The site on this PRC-barrel domain-containing protein from Dermabacter poses a mixed chemical problem. A loop presents a nonpolar proline and phenylalanine, while arginines, glutamates and a lysine lie nearby. A binder has to accommodate greasy and charged surfaces side by side. The binder here is a 122-residue nanobody. All structures and outcomes are computed predictions, and none comes from an assay.

Target sequence: MATEVELDRLRNALVRDASGARLGKVCEIFLNDRTQKISFVTLALGPFGTREIYIPYEYIDLDESGPRTAVRREILEDAPRANGLGHLTFTQEEQLREYYESAVIADPHSSPHD

Starting nanobody: EVQLVESGGRLVRTGGSLRLSCAASGFENPILLMGWFRQAPGKEREVVAAIYMDGGETWHADSVKGRFTISRDNAKNTVYLQMNSLKPEDTAVYYCAALAIDPRTGREEIYWGQGTQVTVSS

In silico complex, binder last:
């Protein structure tokens, strides 16, 4: 179950990559209907936030300095589109998770010891 | 009234250089970010470069890295785009953009200039 504090910290928060570079702000937060845990967020990528993408929350680390992700911008930019009606279907969630699992494993910059 | 005034667009040869400028005025709230977009015929408008006003961090699209450089005048709300090693695919209308909190809505809004044409000939 997502806490009120966690949601407040994520709303409009600037997400950064592993190097500290700005990626984009959180636009929407999706909760699992049964558990009320955060399942996905959307990011408005780019300096002006003109490209919105979905990312599974498991790839977001929220600490004292704010949200971060180890997923590189190129991977985020190529994520499958699932927009249209404002809700994610089970199939769309599976497609998104499968994309990120595959893309992160294939990433030449990934290191299990970093 | 909020205004973004671009200048500097013209016809240049492949391999040439060009400098665009944009002056912002009329903003009641601080400008958070300024930058450049471009739109080629039949394509969607795309971000080219940006500079954050609170520390000068810059951002450049991969397609222009190493060739284009955004900069600002520290004393003014003016930004420049230095464009080197120009290619025919850089031909587009270039738009200045600024991000600021709109005092009427309280939300971040993107403000646009009128655009300046850059044409790169072979």
């Amino acid at each position: 179950m997502a806490t009120e504090v966690e949601l407040d910290r994520l709303r409009n928060a600037l997400v950064r990559d592993a190097s500290g570079a700005r990626l984009g702000k959180v636009c929407e937060i999706f909760l699992n209907d049964r558990t009320q845990k955060i399942s996905f967020v959307t990011l408005a990528l780019g300096p002006f936030g003109t490209r919105e993408i979905y990312i599974p929350y498991e790839y977001i680390d929220l600490d004292e300095s704010g949200p971060r992700t180890a997923v590189r911008r190129e991977i985020l930019e190529d994520a499958p589109r699932a927009n249209g009606l404002g809700h994610l279907t089970f199939t769309q969630e599976e497609q998104l998770r499968e994309y990120y699992e595959s893309a992160v494993i294939a990433d030449p910059h990934s290191s299990p010891h970093d | 009234e909020v205004q973004l005034v671009e200048s500097g667009g013209r016809l240049v040869r492949t391999g040439g250089s060009l400098r665009l400028s944009c002056a912002a005025s009329g903003f009641e709230n601080p400008i958070l970010l300024m930058g450049w977009f471009r739109q080629a015929p039949g394509k969607e408008r795309e971000v080219v470069a940006a500079i954050y006003m609170d520390g000068g961090e810059t951002w450049h699209a991969d397609s222009v890295k190493g060739r284009f450089t955004i900069s600002r005048d520290n004393a003014k709300n003016t930004v420049y785009l230095q464009m080197n090693s120009l290619k025919p695919e850089d031909t587009a209308v270039y738009y200045c953009a600024a991000l600021a909190i709109d005092p009427r809505t309280g939300r971040e809004e993107i403000y646009w200039g009128q655009g300046t044409q850059v044409t790169v000939s072979s």

Numbering is sequential along each chain and follows no antibody scheme. At the start, the binder's Leu33, Val47, Ala50 and Trp59 lie against target Pro47, and its Leu33, Phe37, Ala97, Leu99 and Ile110 surround target Phe48. Binder Glu57 forms a salt bridge with target Arg22. Each trial is compared with the parent sequence, meaning the best design so far.

## Trial 1: G35W

Binder Gly35 in CDR1 only grazes target Phe48. What is the call on G35W: keep, cut or indifferent?

Result: Cut; predicted binding is far worse. The variant has no reliable pose, probably because the indole takes space that Phe48 needs.

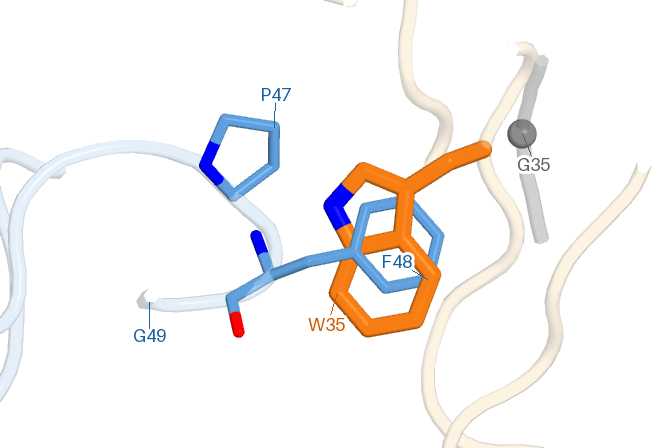
G35W is laid onto the parent's pose near target Pro47, Phe48 and Gly49, with the old residue gray, the new orange and the target blue. Here and below, any dashes link polar atoms that lie close in one sampled model; only those that persist from model to model count as bonds in the text.

## Trial 2: E108Y

Binder Glu108 in CDR3 has no lasting contact with the target. Does E108Y damage the interface?

Result: Yes, binding is predicted to suffer. Tyrosine finds no steady partner either, so the contacts leave the loss unexplained.

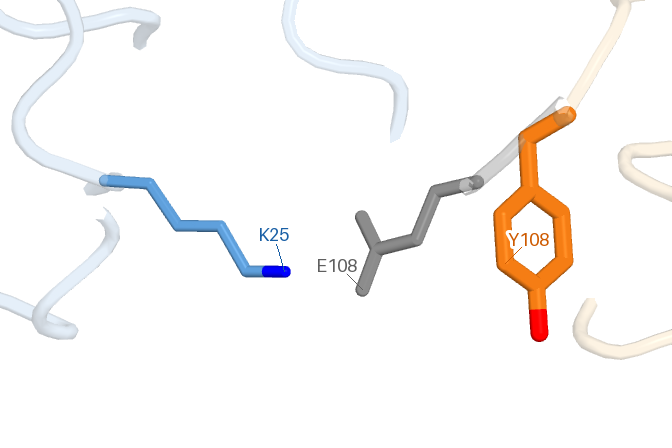
E108Y is shown with target Lys25.

## Trial 3: L99I

Binder Leu99 in CDR3 rests against target Phe48. Is L99I likely to gain or lose affinity?

Result: It is predicted to gain, and the edit is carried forward. Ile99 still meets Phe48, and binder Ala50 now does too. The backbone of binder His60 gains a hydrogen bond to target Arg73, although binder Asp62 nears the like-charged target Glu77. Branching closer to the backbone may seat the ring better.

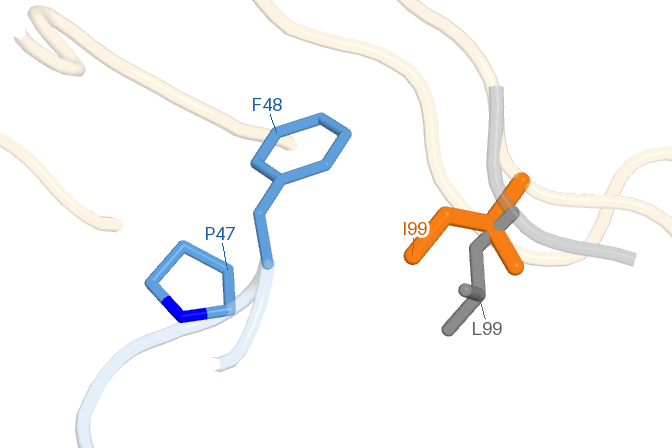
L99I is shown with target Pro47 and Phe48.

## Trial 4: L33V and E109K

Binder Leu33 in CDR1 touches target Pro47 and Phe48, while Glu109 in CDR3 has no regular partner. Would L33V with E109K give a better binder?

Result: Yes, a better predicted binder, and both edits enter the parent sequence. Val33 keeps only Phe48, and Lys109 makes no steady contact. A shorter side chain may fit better, or the charge reversal may help; this trial cannot separate them.

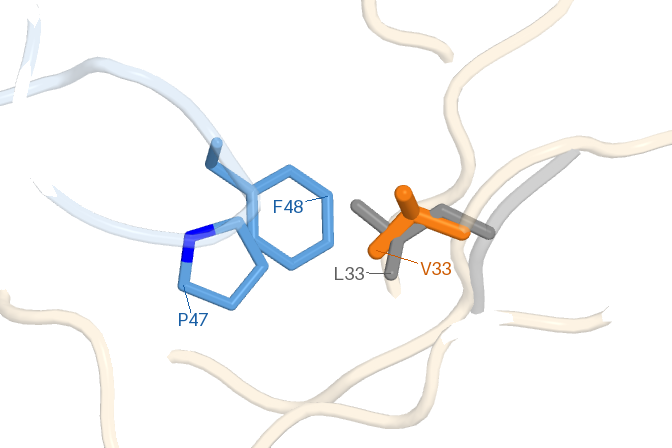
L33V is shown with target Pro47 and Phe48.

## Trial 5: G35V

G35V puts a small branched side chain on binder Gly35, which lightly brushes target Phe48. Is this version a better binder than the parent sequence?

Result: No, it is predicted to be far poorer. No convincing pose emerges, suggesting that even valine is too large here.

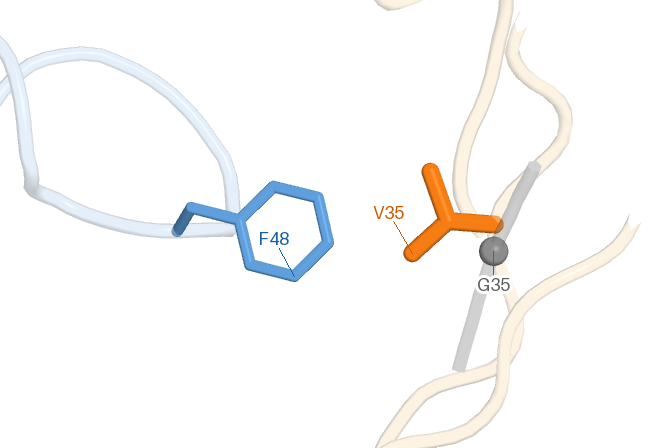
G35V is shown with target Phe48.

## Trial 6: A50V and W59R

In the binder's CDR2, Ala50 contacts target Pro47 and Phe48, and Trp59 lies against target Pro47 and Arg73. What is the verdict on A50V with W59R?

Result: Strongly detrimental to predicted binding. Val50 keeps its partners, but Arg59 leaves Pro47 and sets a positive charge against Arg73. Binder Ile99 reaches Pro47, while binder Glu57 and His60 lose their hydrogen bonds to the target. Charge repulsion is a plausible cause, though crowding by valine may contribute.

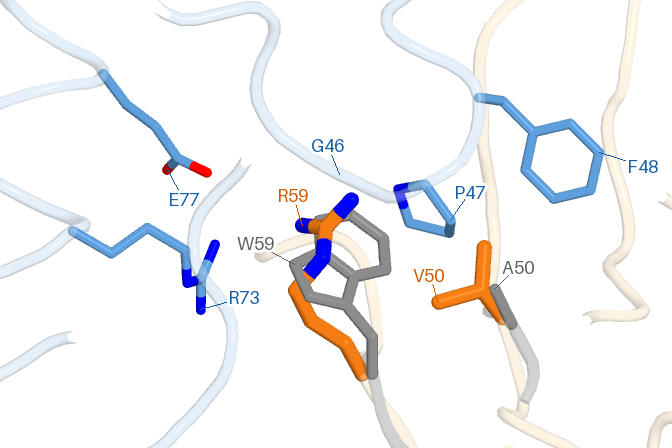
W59R and A50V are shown with target Gly46, Pro47, Phe48, Arg73 and Glu77.

## Trial 7: E57S

Binder Glu57 in CDR2 lies along target Arg22, pairs with its charge and hydrogen-bonds to its backbone. Is E57S one to keep, one to cut, or indifferent?

Result: Cut; computed binding worsens sharply. Ser57 holds no steady contact, and binder Trp59, His60 and Asp62 lose interactions with target Arg73. Short, neutral serine probably cannot replace an anchor that also steadies its neighbours.

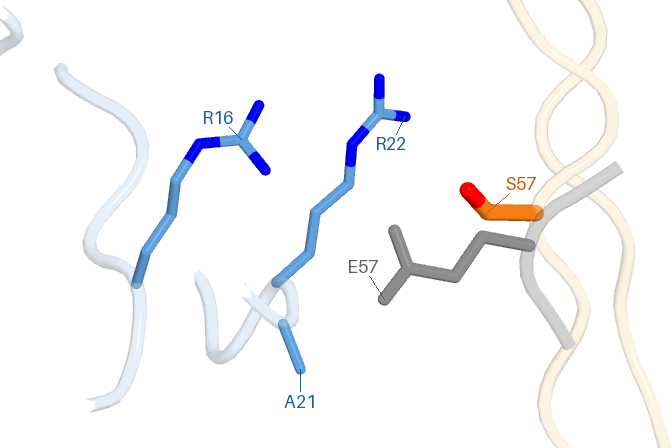
E57S is shown with target Arg16, Ala21 and Arg22.

## Trial 8: G55D

Binder Gly55 in CDR2 makes no sustained target contact. Does G55D damage the interface?

Result: No, it is predicted to benefit binding, and it joins the parent sequence. Asp55 forms a salt bridge with target Arg22. Arginine's broad guanidinium group can engage several carboxylates, which likely explains why another acid helps.

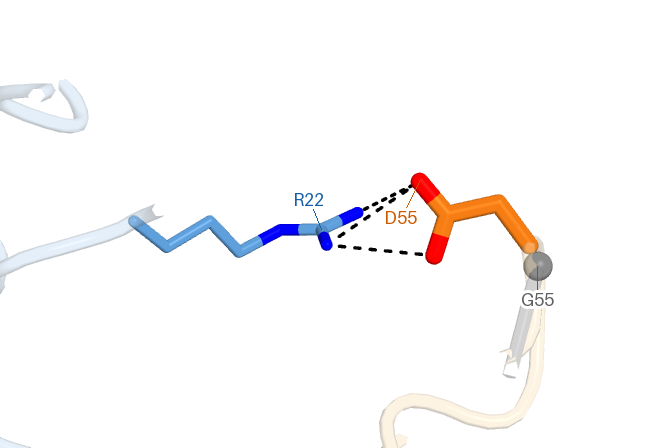
G55D is shown with target Arg22.

## Trial 9: Y52Q

Binder Tyr52 in CDR2 sits against target Arg22 and Pro47. Should Y52Q gain or lose affinity?

Result: It is expected to lose a great deal. Gln52 only skims Arg22. Binder Asp54 loses its salt bridge to that arginine, binder Glu57 loses its hydrogen bond, and binder Trp59 leaves target Arg73. The rigid ring may organize this region in a way flexible glutamine cannot.

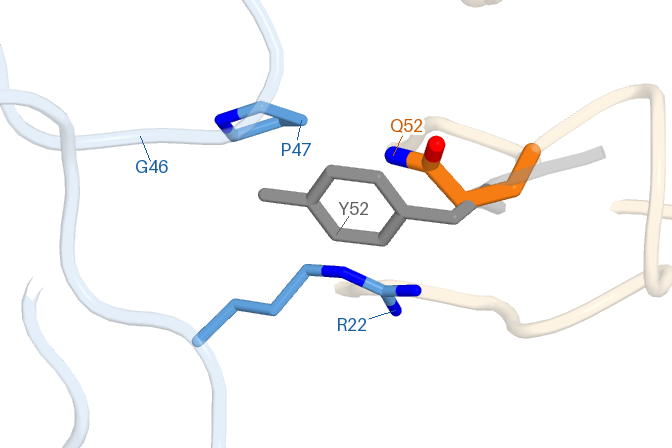
Y52Q is shown with target Arg22, Gly46 and Pro47.

## Trial 10: Y52L and I110V

Binder Tyr52 spans target Arg22 and Pro47, and Ile110 in CDR3 touches target Phe48. Would Y52L with I110V make a better binder?

Result: No, a much worse one by prediction. Val110 retains Phe48, but Leu52 reaches only Arg22. The hydrogen bonds from binder Glu57 and His60 disappear, as does binder Trp59's contact with target Arg73. The resemblance to Y52Q suggests the missing ring matters, although I110V may share the blame.

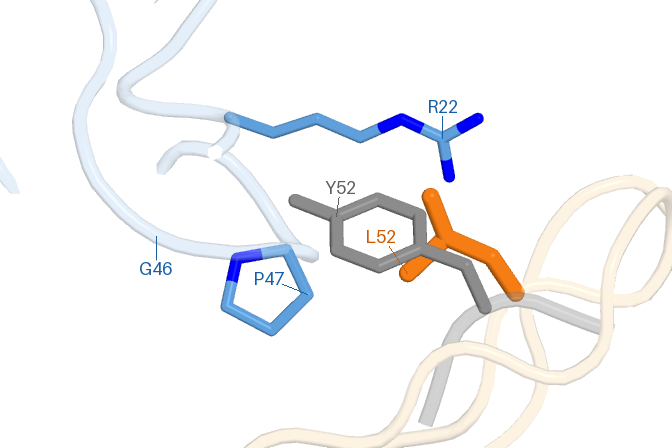
Y52L is shown with target Arg22, Gly46 and Pro47.

## Trial 11: V33L and D55G

Binder Val33 contacts target Phe48, and binder Asp55 pairs with target Arg22. Is a version with V33L and D55G better than the parent sequence?

Result: No, its modelled binding is far poorer. Gly55 gives up the salt bridge, Leu33 regains target Pro47, and binder Ala50 loses Phe48. Trial 8 suggests that removing the acid accounts for at least part of the drop; leucine's share is uncertain.

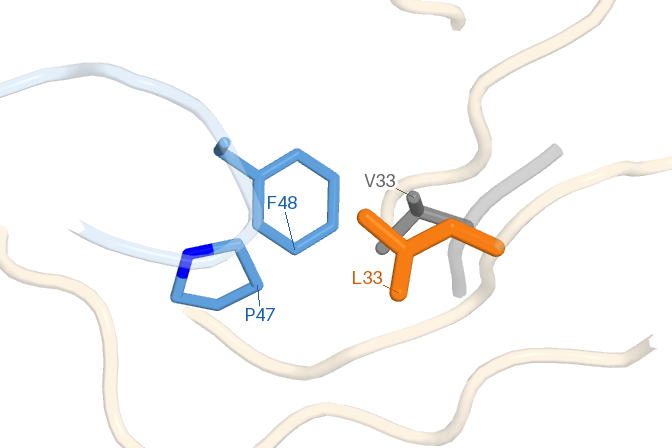
V33L is shown with target Pro47 and Phe48.

## Trial 12: I101L

Binder Ile101 in CDR3 has no consistent target contact. What is the verdict on I101L?

Result: Neutral for predicted binding, so the parent sequence stands. Leu101 also finds no partner, and swapping similar side chains off the interface probably changes little.

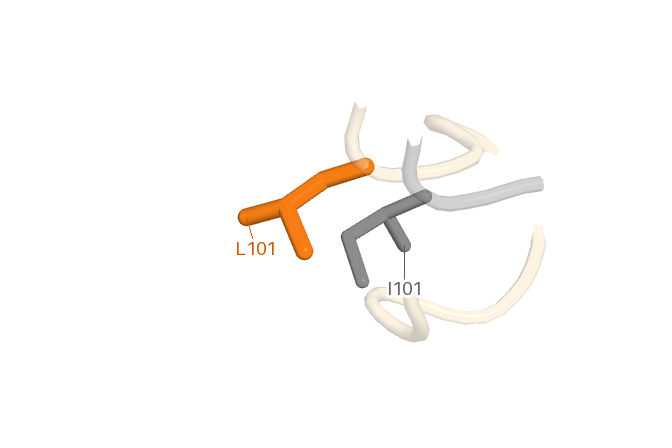
I101L is shown with no target residue close enough to draw.

## Trial 13: A98N

Binder Ala98 in CDR3 makes only glancing contact with target Phe48. What is the call on A98N: keep, cut or indifferent?

Result: Indifferent; computed binding is about level, and Ala98 stays. Asn98 is just as marginal a contact, so its larger polar side chain may point away from the ring.

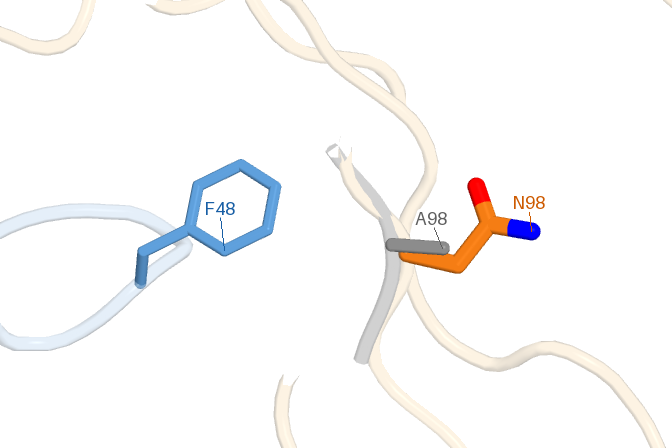
A98N is shown with target Phe48.

## Trial 14: W59L

Binder Trp59 leans on target Pro47 and Arg73. Does W59L harm the interface?

Result: Yes, binding is expected to suffer. Leu59 keeps both partners and binder Val33 gains Pro47, but binder Val47 loses target Phe48, and binder His60 and Asp62 lose their polar links to Arg73. The broad indole may position that arginine better than leucine does.

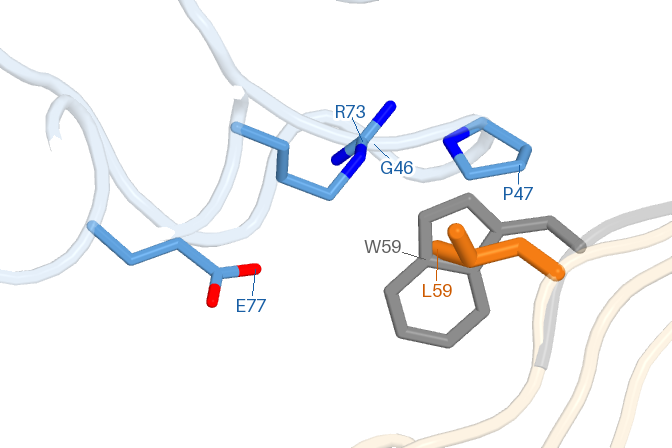
W59L is shown with target Gly46, Pro47, Arg73 and Glu77.

## Trial 15: E57R and I110L

Binder Glu57 engages the side chain and backbone of target Arg22, while binder Ile110 borders target Phe48. Is E57R with I110L likely to gain or lose affinity?

Result: A large loss is predicted. Leu110 still meets Phe48, but Arg57 lies near the positive target Arg73. Binder Tyr52, Asp54 and Asp55 all lose Arg22, which pairs with binder Glu108 instead, and binder Val33 picks up target Pro47. The charge reversal probably disrupts the acidic cluster, though I110L is not tested alone.

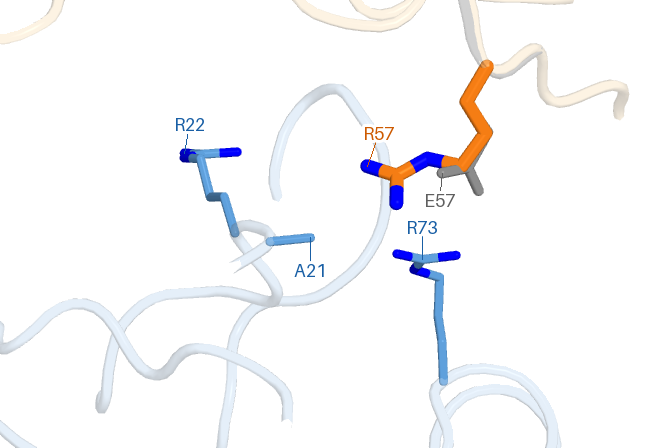
E57R is shown with target Ala21, Arg22 and Arg73, with the old binder laid onto the new pose.

## Trial 16: G35Y

Binder Gly35 sits just within reach of target Phe48. Would G35Y give a better binder?

Result: No, it is predicted to be far worse. As with tryptophan and valine, no dependable pose is found, again suggesting too little room for a side chain.

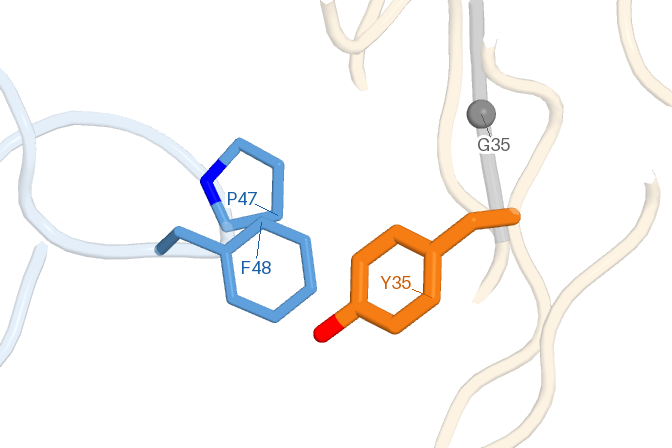
G35Y is shown with target Pro47 and Phe48.

## Trial 17: D54E

Binder Asp54 in CDR2 forms a salt bridge with target Arg22. Is the D54E version better than the parent sequence?

Result: No, they are on par in predicted binding, and Asp54 stays. Glu54 preserves the bridge, so charge seems to matter more than length here.

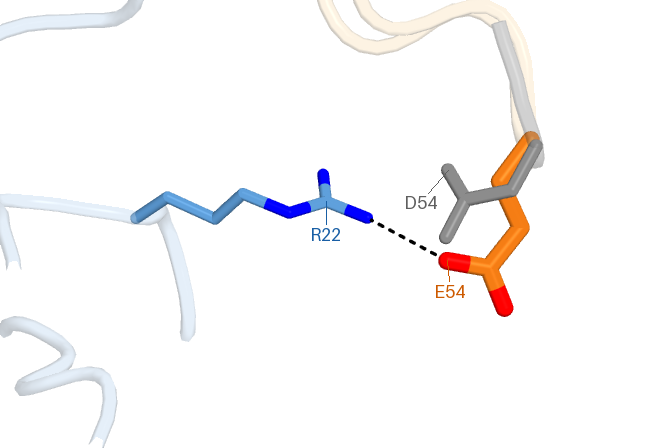
D54E is shown with target Arg22.

## The final design

The best design of the series is the parent sequence from trial 8. It carries L33V, G55D, L99I and E109K, has a confidently modelled interface, and is predicted to bind far better than the start.

Final sequence: EVQLVESGGRLVRTGGSLRLSCAASGFENPILVMGWFRQAPGKEREVVAAIYMDDGETWHADSVKGRFTISRDNAKNTVYLQMNSLKPEDTAVYYCAAIAIDPRTGREKIYWGQGTQVTVSS

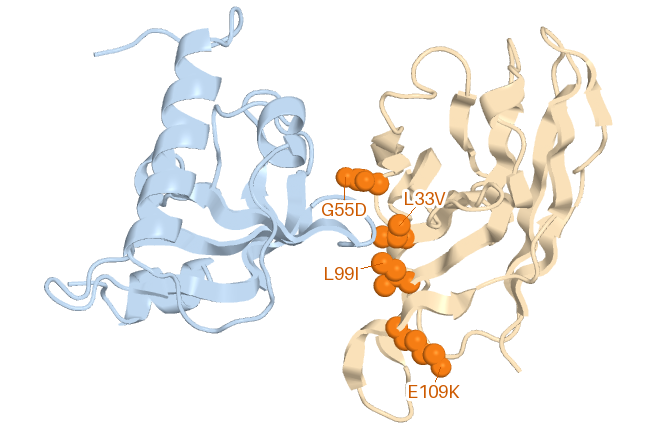
The whole final complex has the target in pale blue and the binder in pale orange, with side chains that differ from the start as orange spheres.

## What this target wants

Around target Pro47 and Phe48, the predictions favor a nonpolar pocket lined by binder Val33, Phe37, Val47, Ala50, Ala97, Ile99 and Ile110, with Gly35 apparently leaving room for the ring. Isoleucine is preferred to leucine at 99, while the support for Val33 comes only from paired edits.

Around target Arg22, they favor acids at binder positions 54, 55 and 57, beside aromatic Tyr52. Either aspartate or glutamate serves at 54. Target Arg73 is met by binder Trp59, the His60 backbone and Asp62. Binder Glu108 pairs with target Lys25 in the final model, and glutamate is preferred to tyrosine there. The edits tried at binder positions 98 and 101 make little difference.

On the binder, the predictions argue against adding bulk at 35, replacing the aromatic rings at 52 and 59, removing the acids at 55 and 57, or placing positive charge beside the target's arginines.